Side-chain changes in a minibinder against an archaeal hydrolase

A loop lysine marks this site on the target, a HAD-IA family hydrolase from a DPANN group archaeon. It offers a backbone for hydrogen bonds and a long side chain for packing, near a helical surface bearing valines and an isoleucine.

Target sequence: MAKKLAICLDLDGTLVSSGLAHIKALQEAFTKNGYPKKSDKEIAAKFGIPTVQVVNDFFPKANPKDVIQIVKDKTHFFITDTYRYSKQIPGVIEALNELKDKFKLAVITNSSMEEAKILLKAAKLPEEFFDDVVTVEQVKNPKPYADEIKKVEKDLNTKVLYVVGDTVFDIMAGEAAGAKTVAVLSGYHSSEQLRGANPTYVIESVAELPDLVFGRI

Starting binder, 88 residues: MRLSESESRRELEEIREEIEEDYPPENPYARLMLRIIELMMEKIGVDEEDYEEVLEEFEELFDEAEDRFGKVQPEFKRLRRIAREMFQ

In silico complex, binder last:
Amino acid sequence: MAKKLAICLDLDGTLVSSGLAHIKALQEAFTKNGYPKKSDKEIAAKFGIPTVQVVNDFFPKANPKDVIQIVKDKTHFFITDTYRYSKQIPGVIEALNELKDKFKLAVITNSSMEEAKILLKAAKLPEEFFDDVVTVEQVKNPKPYADEIKKVEKDLNTKVLYVVGDTVFDIMAGEAAGAKTVAVLSGYHSSEQLRGANPTYVIESVAELPDLVFGRI
Amino acid sequence: MRLSESESRRELEEIREEIEEDYPPENPYARLMLRIIELMMEKIGVDEEDYEEVLEEFEELFDEAEDRFGKVQPEFKRLRRIAREMFQ
């Protein structure tokens, strides 16, 4: 039986529109813990990095106990409430259906496993489309390092051919892993930011991914 | 067995150096560990009457840190052990 190569797909901004859900959860976690709320724009500028790092960047002198509590509270608010702002990016399920017969499919995300699971549910993306889901909790170094992609290769005993994402961190991680990189314009980083990271391809969204991968465009 | 002040500083400096060697500089968990080490160093030399309160604060911190990060960041468990040796 021929071994299928793998495609790694980011979750937030790539498969699911989820920015507002993360913004609201983090704002509520900041407020609960006595920290400045930060604007939607300030938080959006941090998309693609793990929550621990977002908190460290905004509040570099915060007591570590507060950092950990904010992360805990953010996940709680996200999975119990704000995830409801999230929805599937148009055309994703159809694209995944086309791809799954030829490729192993994996999610790689700097979100937690709890957050990833509720987002997939909210977006009506069956977990069984994915041969693997690798989250920030499962690796030593999150994106932009290659650790999540290397874990997918190990878990599935195959090579990752494409890494697909909406932030420069996805492009950097894919390059670090030696994969072809596909930037999607459906999410949080601009066309200008993404092109500056020298992706192999730029497409509008995952909906175009089958056409790219099967040589139609 | 409780560590002296000089032993405490040596243990914390050793694990700090190991973290700085094992992690890239921008790793957020390493950054958090280094901040915890700074807090532990600030508690070197506190009065023995405060040991129970200081240790309880670190125990609470490490409960959450180990639950959330401890599977792939074993240094949190090592730091908890050092805190226990410093203040028990």

All structures and binding changes here come from computational prediction, and none is measured. Each variant is made from the best design so far, called the reference, and compared with it.

1. Q: What do Tyr23Gln and Leu61Tyr do to the starting binder? A: Predicted affinity falls sharply. Loop position 23 still touches target Lys140. In helix 3, Leu61 lies against target Pro64, Lys65 and Ile68, whereas tyrosine keeps only Lys65 and hydrogen bonds to Asn63. Lost nonpolar packing may be the cost, though binder Asp22 also loses its backbone hydrogen bond to target Lys140.

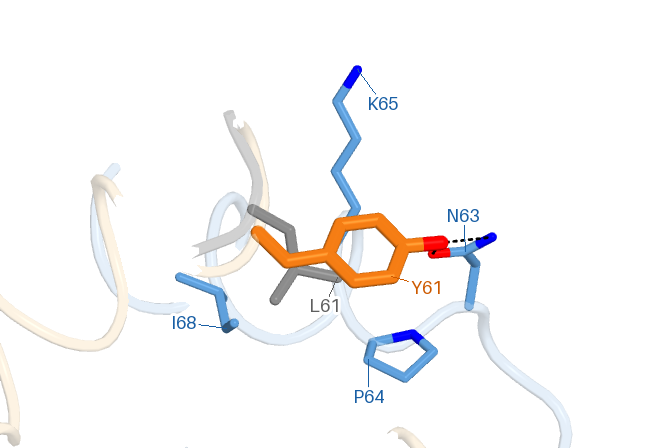
Leu61Tyr is shown with the old side chain gray, the new one orange, and target Asn63, Pro64, Lys65 and Ile68 blue. Here and below, any dashes link polar atoms that lie close in one sampled model; a bond that most other predictions lack is treated as absent in the text.

2. Q: How do Asp22Arg and Glu64Phe fare? A: They are expected to hurt binding. Position 22, in helix 1, keeps its backbone bond. Phenylalanine in helix 3 reaches target Ile68 and Val71 but gives up glutamate's salt bridge to target Lys72. Either change could be responsible.

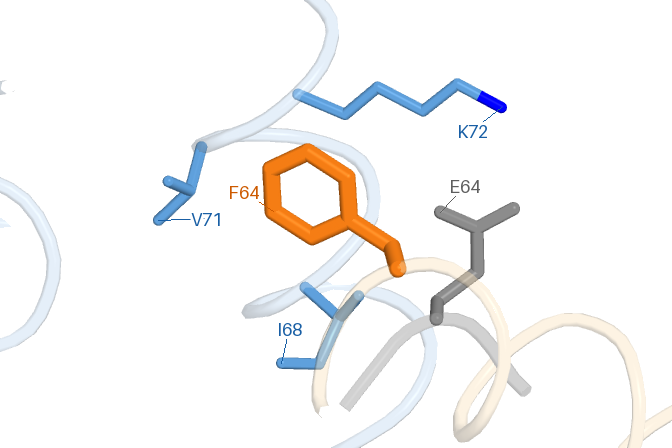
Glu64Phe is shown with target Ile68, Val71 and Lys72.

3. Q: What follows from Ile36Val alone? A: Predicted affinity rises, and this becomes the reference. Both side chains rest on target Pro64 from helix 2. The smaller valine may fit more comfortably, but the contacts do not explain the gain.

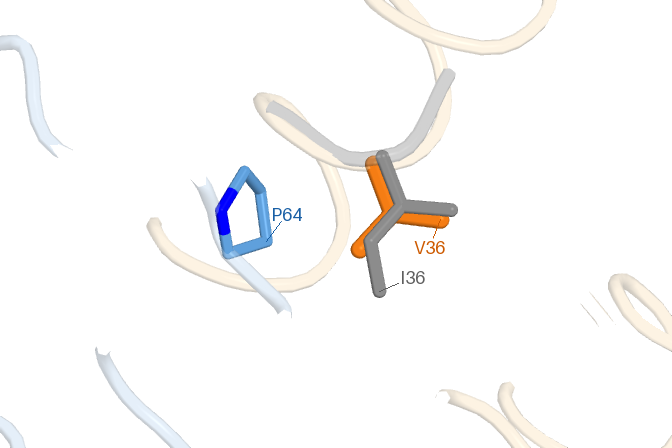
Ile36Val is shown beside target Pro64.

4. Q: What about Glu57Asp with Val72Ile, both in helix 3? A: Predicted affinity falls. Shortening Glu57 removes a glancing contact with target Lys65. Isoleucine keeps valine's contacts with target Gln138 and Val139 and adds Lys140, so the cause is unclear.

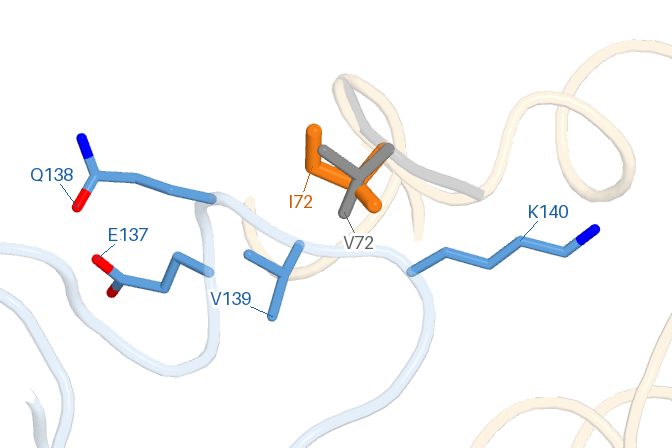
Val72Ile is shown with target Gln138, Val139 and Lys140.

5. Q: Where do Tyr29Met and Arg68Trp lead? A: To lower predicted affinity. Tyr29, in helix 2, spans target Val52, Val136 and Pro142, while methionine reaches only Val52. Tryptophan in helix 3 keeps target Lys72 and adds Thr75, which may not repay the loss of tyrosine's broad ring.

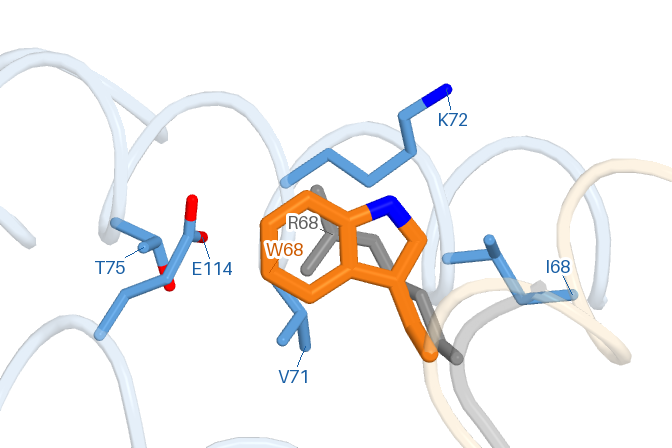
Arg68Trp is shown with target Ile68, Val71, Lys72 and Thr75.

6. Q: What happens with Pro28Leu and Arg68His? A: Predicted affinity falls steeply. Leucine in helix 2 adds target Pro50 and Val52 to proline's Gln53 and Pro142, and histidine stays against target Lys72. However, binder Tyr29 loses its packing, perhaps crowded by leucine, perhaps shifted by the other change.

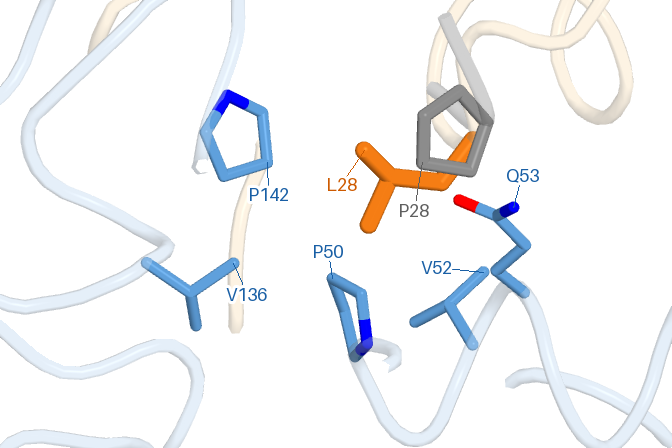
Pro28Leu is shown with target Pro50, Val52, Gln53 and Pro142.

7. Q: How do Pro24Val, Val36Ile, Glu57Gln and Glu60Arg act together? A: They are expected to hurt binding badly. Loop position 24 keeps target Tyr145 but loses Asn141, and the earlier gain at 36 is reversed. Arginine in helix 3 also removes Glu60's salt bridge to target Lys65, plausibly because like charges repel.

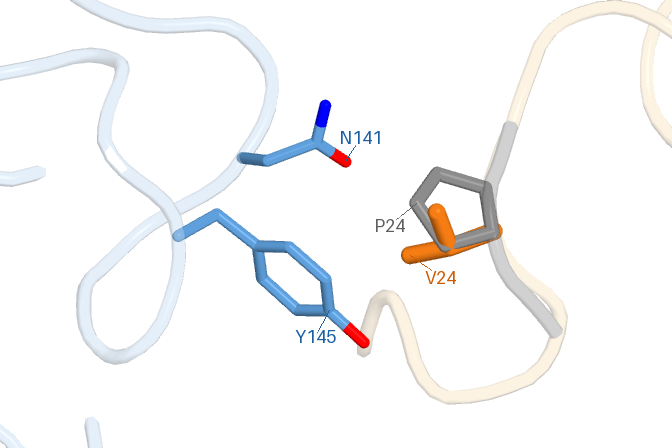
Pro24Val is shown with target Asn141 and Tyr145.

8. Q: What comes of Tyr23Ala with Arg68His? A: A large fall in predicted affinity. Alanine no longer reaches target Lys140, and binder Asp22 loses its bond there. Binder Tyr29 also leaves target Val136 and Pro142, as in variant 6, so the shared histidine may contribute.

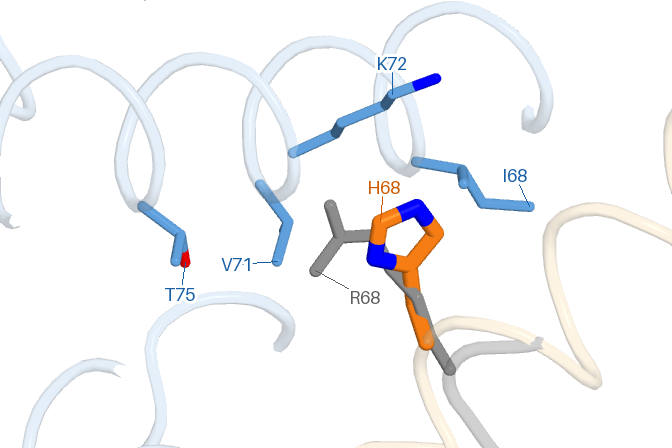
Arg68His is shown with target Ile68, Val71, Lys72 and Thr75.

9. Q: What is the effect of Arg35Lys, Leu61Met, Phe69Trp and Val72Gln? A: Predicted affinity rises, and all four are carried forward. Lysine in helix 2 keeps hydrogen bonds to the target backbone at Pro60 and Ala62, trading Lys61 for Asn56 and Pro64. Methionine preserves leucine's contacts. In helix 3, tryptophan extends phenylalanine's contact with target Ile68 to Val52 and Val71, and glutamine adds a bond to the backbone of target Gln138. Fuller coverage of the nonpolar patch may help, though no change is isolated.

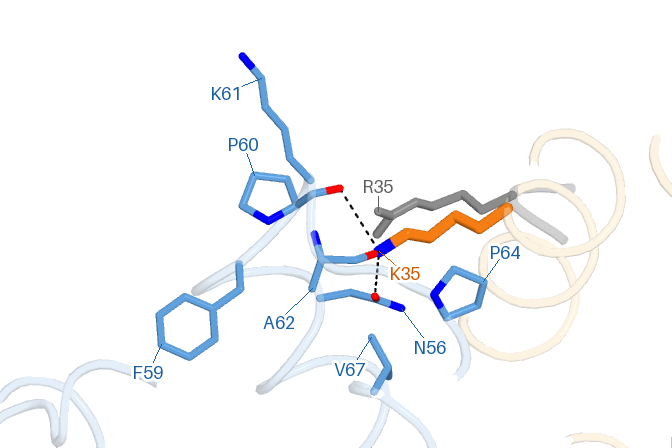
Arg35Lys is shown with target Asn56, Pro60, Lys61, Ala62 and Pro64.

10. Q: How does the binder respond to Asp22Pro and Lys35Phe? A: Predicted affinity falls a long way. The binder cannot be placed reliably, so its new contacts are unknown. Proline may distort helix 1, and phenylalanine cannot supply lysine's side-chain hydrogen bonds.

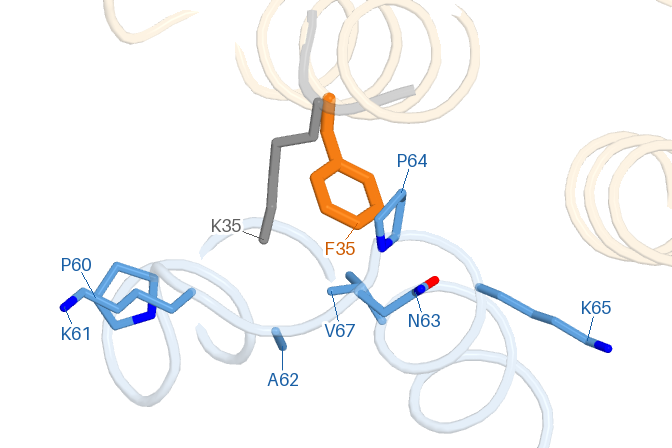
Lys35Phe, laid onto the reference's pose, is shown with target Pro60, Lys61, Ala62 and Pro64.

11. Q: What do Pro24Glu and Lys35Arg bring? A: Predicted affinity holds about level, and the reference stays. Glutamate keeps target Tyr145 and loses Asn141, while arginine resumes its bonds to the target backbone at Pro60, Lys61 and Ala62. Either long, positive donor seems to suit these carbonyls.

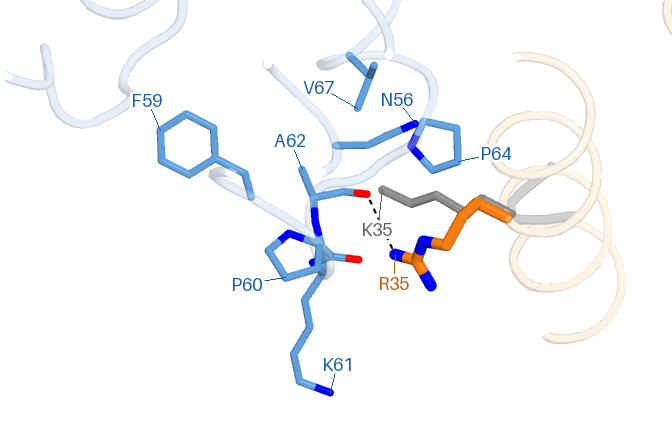
Lys35Arg is shown with target Asn56, Pro60, Lys61 and Ala62.

12. Q: What about Tyr29Ile, Met61Val, Gln72His and Gln73Phe? A: The set is expected to hurt binding greatly. Isoleucine only grazes target Val52, and valine loses target Pro64 and Ile68, suggesting that both are too short. Histidine keeps glutamine's contacts. Phenylalanine at loop position 73 touches target Lys140 without the former hydrogen bond, and binder Asp22 and Tyr23 both let go of that lysine.

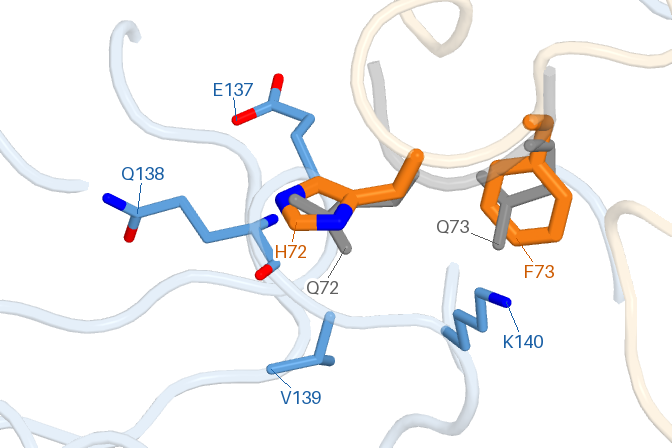
Gln72His and Gln73Phe are shown with target Gln138, Val139 and Lys140.

13. Q: How do the loop changes Glu26Asp and Gln73His fare? A: They are expected to help binding, and both join the reference. Aspartate, like glutamate, touches and hydrogen bonds to target Tyr145. Histidine lies against target Lys140 instead of bonding to its backbone. These contacts offer no clear reason for the gain.

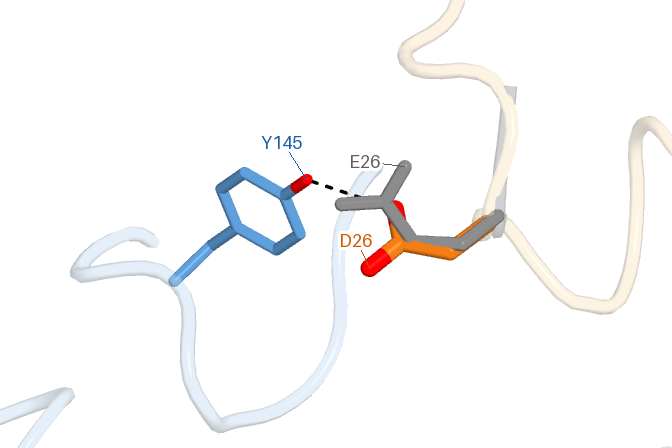
Glu26Asp is shown beside target Tyr145.

14. Q: What does Lys35Tyr do alone? A: Predicted affinity falls. The ring still meets target Pro64, but the hydrogen bonds to target Asn56, Pro60 and Ala62 disappear, and binder Leu32 leaves target Val52. Packing alone seems insufficient at this position.

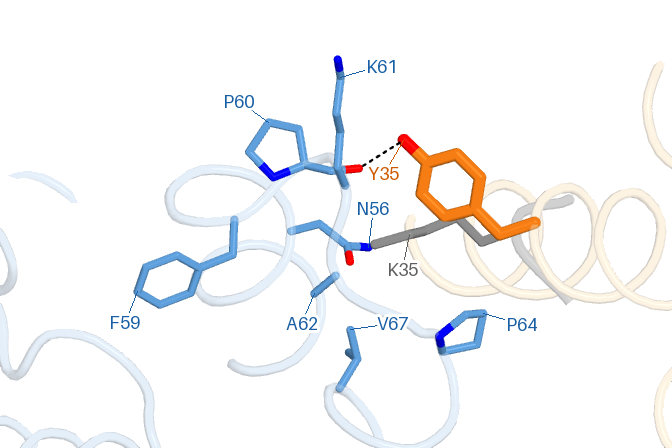
Lys35Tyr is shown with target Asn56, Pro60, Ala62 and Pro64.

15. Q: Where do Glu38Asp and Glu64Ile take the design? A: Predicted affinity rises, giving a new reference. Position 38, in helix 2, has no lasting target contact either way. Isoleucine keeps the packing against target Ile68 and Lys72 without the salt bridge, while binder Arg68 gains one with target Glu137. That pairing, or a better nonpolar match, may account for the rise.

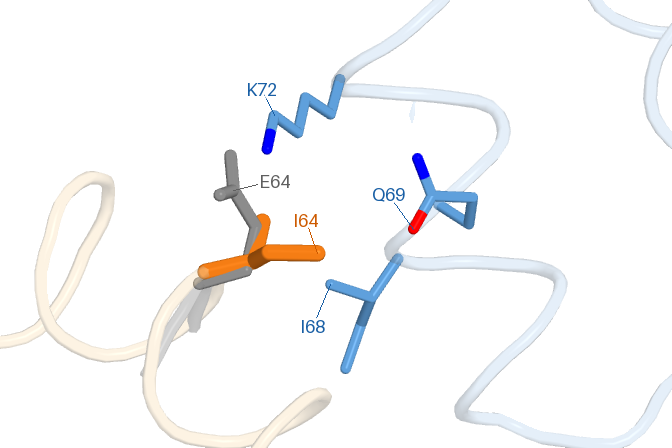
Glu64Ile is shown with target Ile68, Gln69 and Lys72.

16. Q: What follows from Pro24Ile? A: Predicted affinity is essentially unchanged, so proline stays. Both residues touch target Asn141 and Tyr145. Binder Tyr29 loses target Pro142 at no evident cost.

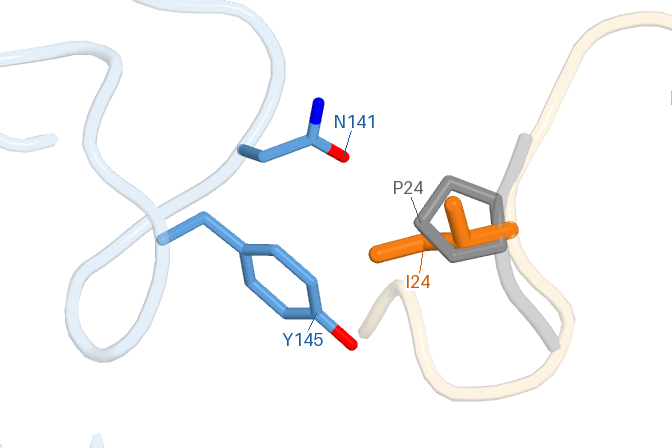
Pro24Ile is shown with target Asn141 and Tyr145.

The best design is variant 15, with predicted binding far better than the start. It carries Glu26Asp, Arg35Lys, Ile36Val, Glu38Asp, Leu61Met, Glu64Ile, Phe69Trp, Val72Gln and Gln73His.

Final sequence: MRLSESESRRELEEIREEIEEDYPPDNPYARLMLKVIDLMMEKIGVDEEDYEEVLEEFEEMFDIAEDRWGKQHPEFKRLRRIAREMFQ

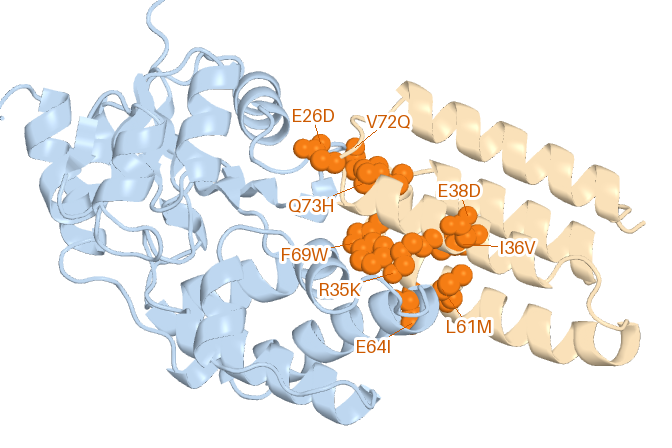
The final complex is shown with the target pale blue, the binder pale orange and the changed side chains as orange spheres.

What does this target want? The predictions favor nonpolar cover for target Val52, Pro64, Ile68 and Val71, supplied by binder Leu32, Val36, Met61, Ile64 and Trp69, with the ring of Tyr29 reaching across to target Val136. Around target Lys140, they favor the binder's backbone bond from position 22 and packing from Tyr23 and His73. The preferred designs also have lysine or arginine at binder position 35 for the target's carbonyls, Glu60 facing target Lys65, Arg68 facing target Glu137, and hydrogen bonds from Asp26 and Gln72 to target Tyr145 and Gln138. Binder position 24 tolerates some variety.

The predictions argue against an aromatic residue at binder position 35. Less certainly, since these changes come in combinations, they disfavor replacing Tyr23, Pro28, Tyr29 or Arg68, reversing the charge at 60, and putting tyrosine or valine at 61.